# Fitting a minibinder to phosphopantetheine adenylyltransferase

A methionine on a helix of phosphopantetheine adenylyltransferase, from a Flavobacteriales bacterium, offered a flexible, greasy landing spot for the sheet of an 86-residue minibinder. All structures and binding effects here were computed, and nothing was measured.

Target sequence: MKIAVFPGSFDPLTLGHISIIEAGLKLFDKIIIAIGSNEQKKNMFPLSEREKMIQLNFKDNKNISIKSYKGLTVDFCERENAQHIIRGIRNSNDFNYEQSIAFMNYRLNDKIQTCFLPSTQEYAFISSSIVKEILLNKDTIDKLQLKKKLKPFLSRDVLNQII

Starting binder: MSALELLREVLEEGGRLLDVIEIPSADPNRREYAVVAEYEGEEFLLFVVETPDEVTLRNAGFDSSPDDDEAFSRLFDRFQEAVERR

Predicted starting complex, target first:
């Protein structure tokens, strides 16, 4: 059984994340979506809301589980009997950062490999930061305009949850 | 004092630097490091970037704390204070 961990803050879950998860399900038997934070900035959405976003999008898929963890990602992988880490790559700057982290993770545990999945052209522009910027200005526009601005970035389930 | 030396000093109280690699950069004015550290009983994979204009510290692992990782936040605050004082 090939189990992969897809770590991220998912703050919020975007179409980019969903695309990477769906691509990963073609390669691995199970995916553990591991929710955390990799930045000093506080998350916009509480953990329970981020978990709900993921659950709504994948509720009928028995090959996906949702977990949170502390500490090193490779130690989490070992506890979960996962042999792989999935990361999405949108551009060359993502790759330089992700390659560096993958090198250190491999030094920490050489039985765990990082698999880089490229974003398609359709989703390469998507980031949680753009979504957060739009949401920080939500009081300046009406609800229909807000939905229209967010629709290229978010699934229907996530839109319905946060608007 | 370099950003890595400052991080090592900050870690001398409540922590420990466990491993470090310098990541090759095409920009000669940019130094990048992946660092394994322990702080307040937690282990972190950190990413440090230094340019002439700024220093950044990121938690390159992921932490599931509902209010973000308090230990990382305290480490980050102490590190930023050290950077500002150099």
């Amino acid at each position: 059984m090939k189990i992969a961990v897809f770590p991220g803050s998912f703050d919020p879950l975007t179409l980019g994340h969903i695309s990477i998860i769906e691509a990963g399900l073609k390669l691995f038997d199970k995916i553990i979506i591991a929710i955390g934070s990799n930045e000093q900035k506080k998350n916009m959405f509480p953990l329970s809301e981020r978990e709900k976003m993921i659950q709504l999008n994948f509720k009928d898929n028995k090959n996906i589980s949702i977990k949170s963890y502390k500490g090193l990602t490779v130690d989490f992988c070992e506890r979960e009997n996962a042999q792989h880490i999935i990361r999405g790559i949108r551009n060359s700057n993502d790759f330089n950062y992700e390659q560096s982290i993958a090198f250190m993770n491999y030094r920490l545990n050489d039985k765990i490999q990082t698999c880089f999945l490229p974003s398609t052209q359709e989703y390469a522009f998507i980031s949680s930061s753009i979504v957060k910027e739009i949401l920080l200005n939500k009081d300046t526009i009406d609800k229909l305009q807000l939905k229209k601005k967010l629709k290229p970035f978010l699934s229907r389930d996530v839109l319905n949850q946060i608007i | 004092m370099s950003a890595l030396e400052l991080l090592r000093e900050v870690l001398e109280e409540g922590g420990r630097l466990l491993d470090v690699i310098e990541i090759p950069s095409a920009d000669p004015n940019r130094r990048e490091y992946a660092v394994v550290a322990e702080y307040e009983g937690e282990e972190f994979l950190l990413f440090v970037v230094e340019t002439p204009d700024e220093v950044t510290l990121r938690n390159a692992g992921f932490d599931s704390s509902p209010d973000d990782d308090e230990a990382f936040s305290r480490l980050f605050d102490r590190f930023q204070e050290a950077v500002e004082r150099r």

That methionine, target Met104, lay against binder Ile21, Ala34, Val36 and Leu45, while a binder loop carrying Phe62 reached toward target Pro7, Ser37 and Tyr69. Each candidate was made from the template, meaning the best design up to that point. Substitutions were always in the binder.

## The Phe62 loop and its surroundings

The first candidate combined Ile21 to Val, on the first strand against target Met104, with Asp63 to Tyr, in the loop touching target Ser37 and Lys70. The pair was predicted to be harmless but brought no gain, so the template stayed. Val21 reached Met104 and target Arg107. Tyr63 kept the hydrogen bond to Ser37, probably because it joined the two backbones.

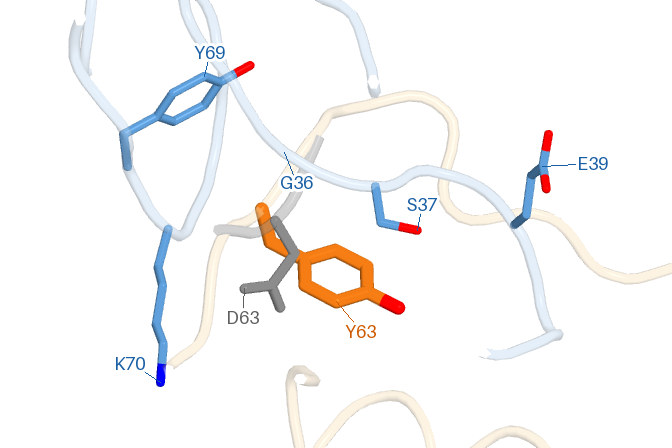
Asp63 to Tyr near target Ser37 and Lys70, with the old side chain gray, the new one orange and target residues blue. In every panel, a dashed line is a polar contact in that particular model; the text follows the consensus of the predictions, so the two can differ.

Next came Phe44 to Pro, on the third strand grazing target Leu72, and Phe76 to Leu, on the second helix against target Gln40. This candidate was predicted to bind worse and was dropped. It could not be placed reliably; proline, lacking a backbone NH, may have disrupted the strand.

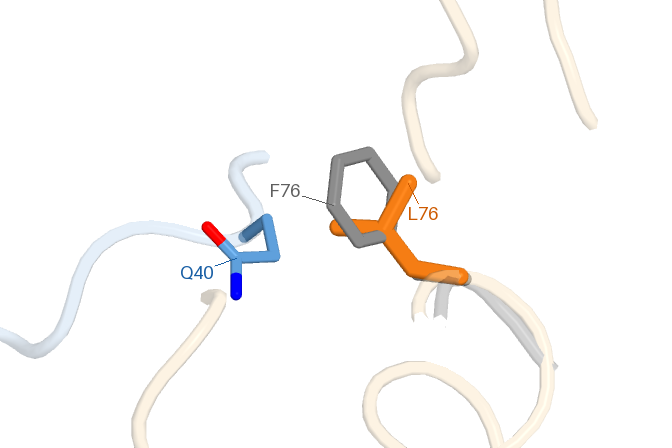
Phe76 to Leu beside target Gln40, with the variant laid onto the earlier pose.

Ser64 to Asn changed a loop residue that touched target Ser68 and hydrogen-bonded to Tyr69, while Phe76 to Tyr revisited the Gln40 contact. The prediction hardly moved, and neither was kept. Asn64 made a backbone bond with target Ser37 instead, and Tyr76 had no lasting partner, suggesting that Gln40 was dispensable.

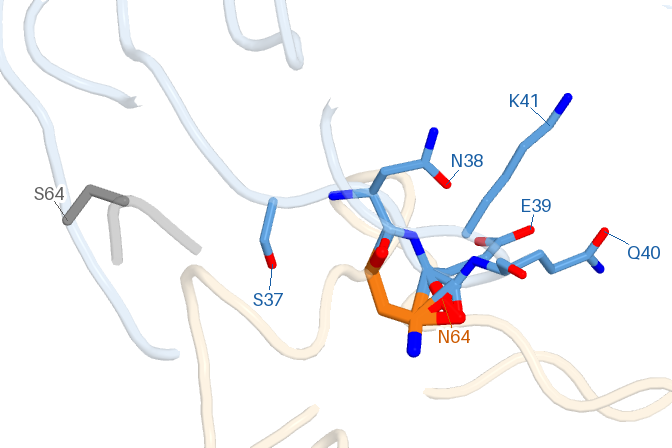
Ser64 to Asn near target Ser37 and Asn38, with the old binder laid onto the new pose.

Asp19 to Gln altered the first strand's salt bridge to target Arg107, and Phe62 to Asp replaced the ring lying on target Pro7, Gly8 and Gly36. The candidate underperformed in silico and was discarded. No trustworthy pose emerged, though putting a charge where the ring had packed was a plausible cost.

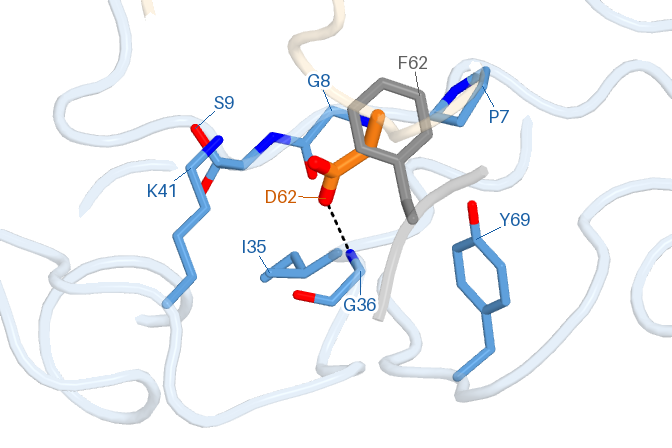
Phe62 to Asp among target Pro7, Gly8, Gly36 and Tyr69.

Phe44 to Ile, near target Leu72, accompanied Ala60 to Pro, at a loop position touching target Ile101. These were predicted to be harmful together, leaving the starting design as the template. The binding arrangement was uncertain. Proline may have distorted the loop, or Phe44 may have supported the binder's fold.

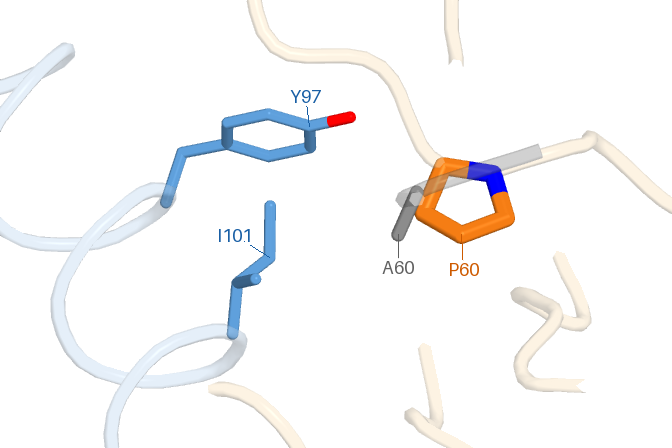
Ala60 to Pro beside target Tyr97 and Ile101.

## The sheet against the Met104 helix

Ala34 to Val enlarged a second-strand residue on target Met104, and Phe47 to His changed a third-strand ring on target Tyr97 and Ile101. The modelled interaction got stronger, and this became the template. Val34 spanned target Ser100, Ile101 and Met104, His47 retained Tyr97, and binder Leu45 gained Ile101. Fuller packing against the helix was a likely reason, although neither substitution was tested alone.

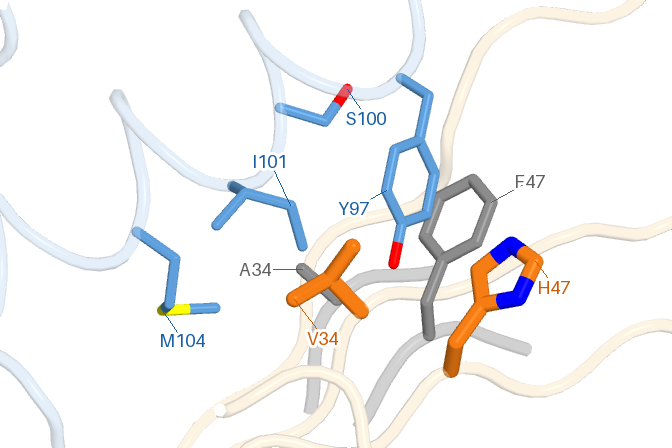
Ala34 to Val and Phe47 to His against target Tyr97, Ser100, Ile101 and Met104.

Val20 to Glu, at a position skimming target Met104, came with Leu45 to Val, on the third strand against Ile101 and Met104. The candidate came out level in the prediction and was set aside. Glu20 only brushed Met104 and Arg107, and Val45 only brushed target Leu72, Asn105 and Leu108, so leucine's packing seemed nonessential.

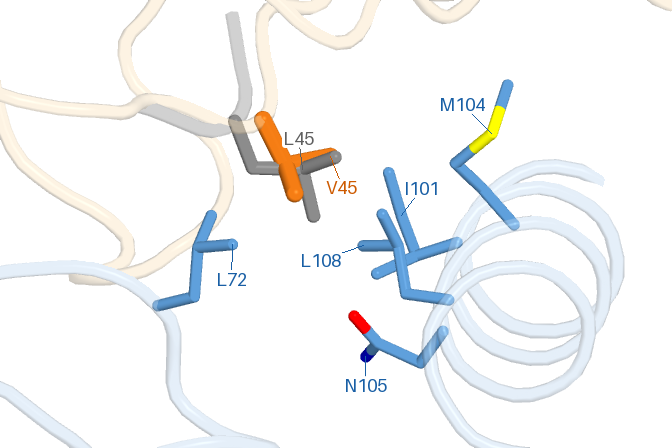
Leu45 to Val near target Leu72, Ile101, Met104 and Leu108.

Ile21 to Val shortened a residue now touching target Phe103, Met104 and Arg107, while Ser64 to Ala changed one whose backbone bonded to target Tyr69. Predicted binding was much the same, so the template held. Val21 kept those neighbours, whereas Ala64 had no persistent contact, again suggesting latitude at position 64.

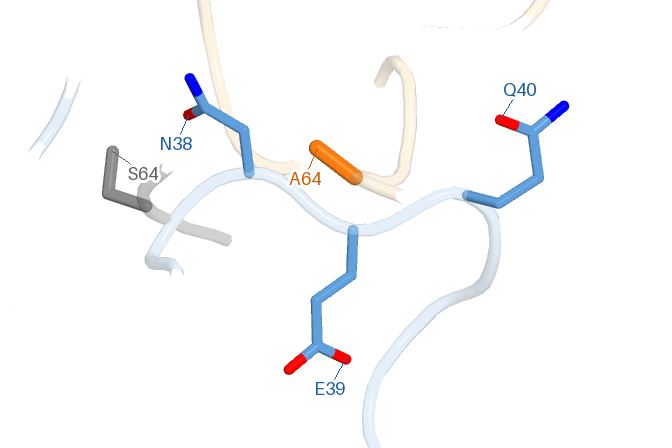
Ser64 to Ala near target Asn38, Glu39 and Gln40, with the old binder laid onto the new pose.

Asp19 to Gln and Leu45 to Glu replaced residues that both touched Met104, the former also pairing with Arg107 and the latter meeting Ile101. The combination was predicted to be harmless and was not adopted. The binder sat differently, with Gln19 grazing target Leu72 and Glu45 resting on it while hydrogen-bonding to target Thr73. Those bonds may have offset the lost contacts.

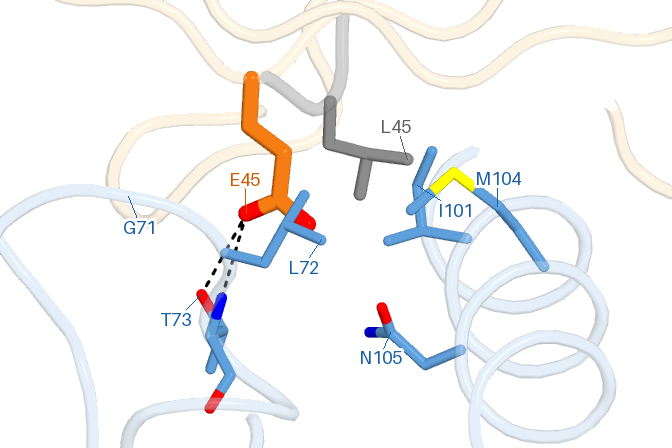
Leu45 to Glu near target Leu72, Thr73, Ile101 and Met104.

Ile21 to Trp, alone, put a large ring where isoleucine had met Phe103, Met104 and Arg107. It came out neither ahead nor behind in the prediction, and isoleucine stayed. Tryptophan touched only Phe103; perhaps aromatic packing compensated for its narrower reach.

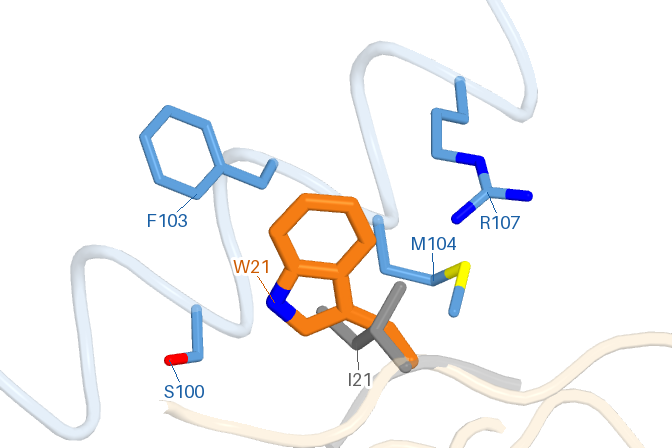
Ile21 to Trp beside target Phe103, Met104 and Arg107.

Ile23 to Val trimmed a loop residue on target Ser100, and Val36 to Tyr enlarged a second-strand residue on Met104 and Leu108. This candidate was predicted to bind far better and became the template. Val23 moved to target Asn96, Tyr36 kept valine's partners, and binder Leu45 traded Ile101 for Leu72. The ring may have covered the hydrophobic patch more fully, but the gain belonged to the pair.

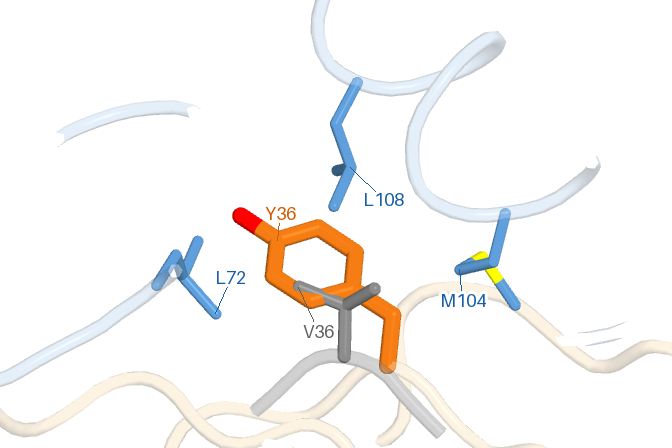
Val36 to Tyr near target Leu72, Met104 and Leu108.

Leu45 to Met, at the contact with Leu72 and Met104, was paired with Asp63 to Tyr, at the contact with Ser37 and Lys70. The modelled interaction was about as strong as before, and neither was carried forward. Met45 lay on Ile101 and Met104, apparently an even hydrophobic exchange, while Tyr63 only skimmed target Ser37, Lys70 and Gly71.

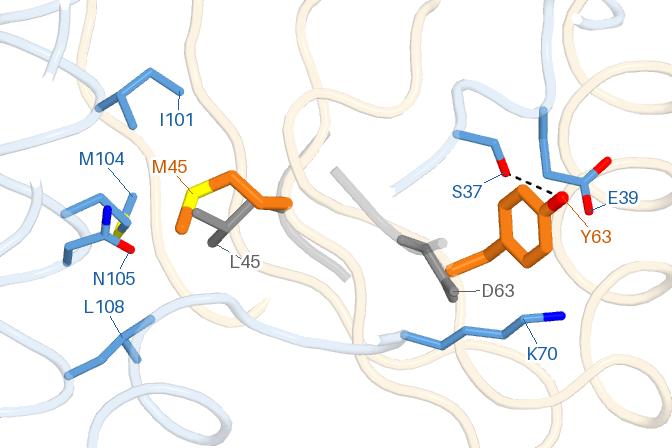
Asp63 to Tyr and Leu45 to Met with target Ser37, Lys70, Ile101 and Met104.

Asp19 to Glu lengthened the acid paired with Arg107, and Ile21 to Val shortened the residue spanning Ser100, Phe103, Met104 and Arg107. The candidate came out behind in the prediction and was dropped. Glu19 preserved the salt bridge, but Val21 held only Met104. Since valine had been tolerated earlier, any packing penalty probably depended on this template or on the neighbouring glutamate.

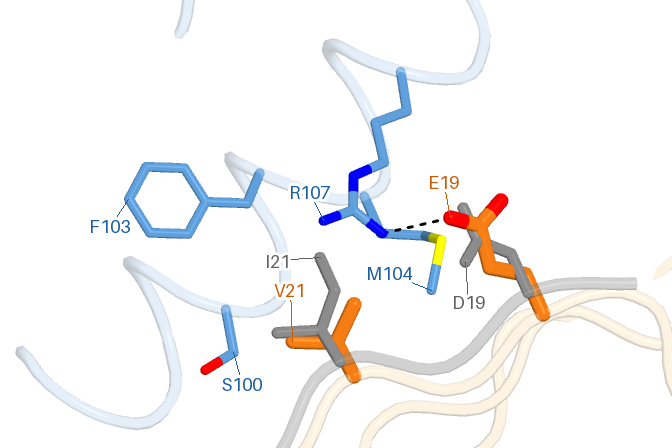
Ile21 to Val and Asp19 to Glu against target Ser100, Phe103, Met104 and Arg107.

## Around target Leu72 and Thr73

Gly61 to Asn added a side chain at a loop position whose backbone hydrogen-bonded to target Tyr69 and Thr73. This lone substitution was predicted to be helpful and entered the template. Asn61 rested against Leu72 and bonded to both the backbone and side chain of Thr73, while binder Phe62 gained target Gly36 and Ser37. The amide, able to donate and accept hydrogen bonds, probably anchored the loop.

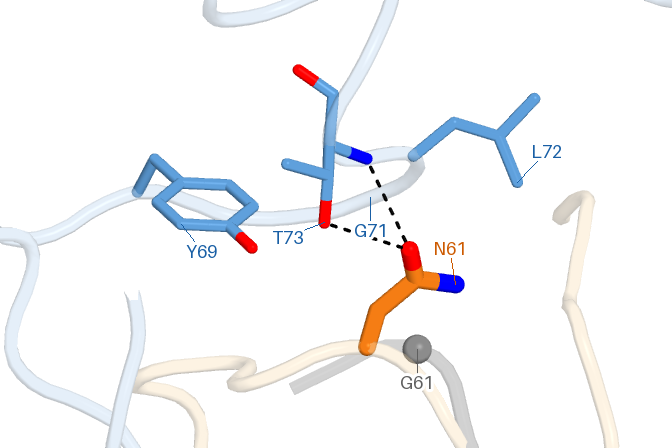
Gly61 to Asn beside target Tyr69, Gly71, Leu72 and Thr73.

Ser25 to Val changed a loop residue with no regular partner, and Phe62 to Asn removed the ring nestled among target Pro7 through Ser9, Gly36 through Asn38, and Arg87. The result was roughly a tie in silico, so the template remained. The pose shifted: Val25 stayed free, Asn62 touched only Gly36, and Asn61 now bonded to Thr73 through its own backbone. The contacts did not explain why so much packing could be spared.

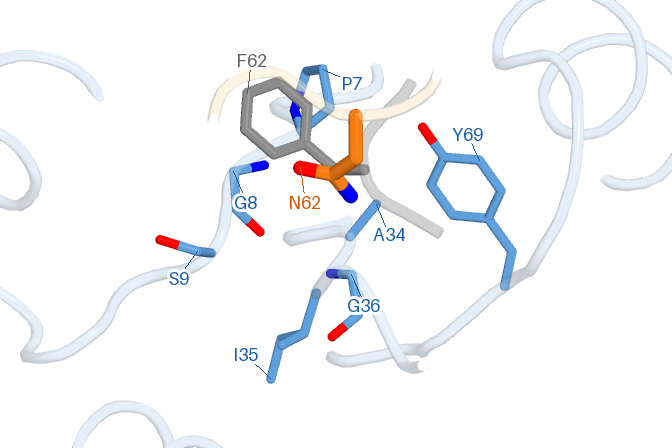
Phe62 to Asn among target Pro7, Gly8, Ser9 and Gly36.

Val20 to Ala, on the fringe of Met104 and Arg107, came with Glu43 to Lys, on the third strand touching Leu72 near the like-charged target Asp75. The modelled interaction got weaker, and the pair was rejected. Ala20 remained peripheral and Lys43 still met Leu72, but Asn61 lost its Thr73 bonds and Phe62 lost Ser37. Disturbing the loop may have outweighed any relief of charge repulsion.

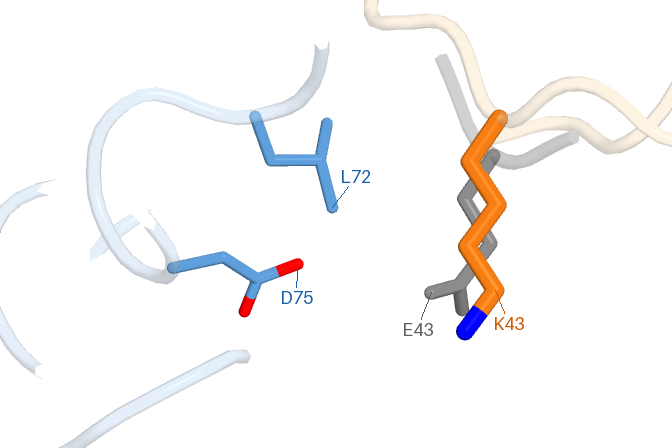
Glu43 to Lys beside target Leu72 and Asp75.

## The whole interface

The best design carried Ile23 to Val, Ala34 to Val, Val36 to Tyr, Phe47 to His and Gly61 to Asn. It far outperformed the start in silico, with a confidently modelled interface.

Final binder: MSALELLREVLEEGGRLLDVIEVPSADPNRREYVVYAEYEGEEFLLHVVETPDEVTLRNANFDSSPDDDEAFSRLFDRFQEAVERR

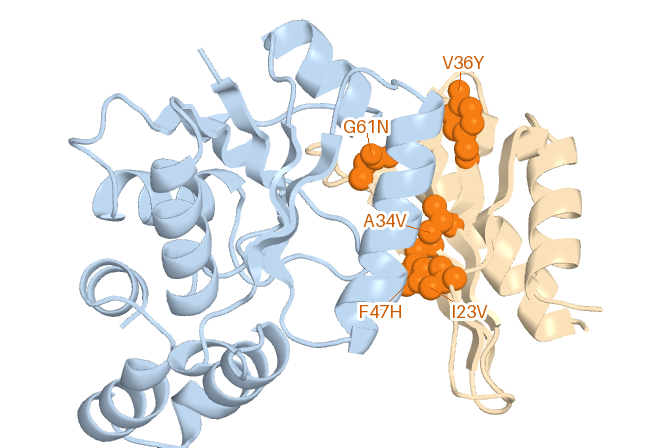
The final complex, with the target pale blue, the binder pale orange and side chains that differ from the start as orange spheres.

The predictions favored broad hydrophobic cover of the target's Met104 helix: valine at binder position 34, tyrosine at 36 reaching Leu108, and isoleucine at 21, with Asp19 pairing with Arg107 at the edge. Val23 against target Asn96 and His47 against Tyr97 belonged to the favored pairs, though their separate contributions stayed unknown. In the loop, the predictions favored an amide at 61 bonding to target Thr73, beside an uncharged residue at 62.

Binder positions 45, 63 and 64 accepted varied side chains. The changes to avoid, each seen only in a pair, were proline at 44 or 60, loss of Phe44, aspartate at 62, Glu19 with Val21, and Lys43 with Ala20.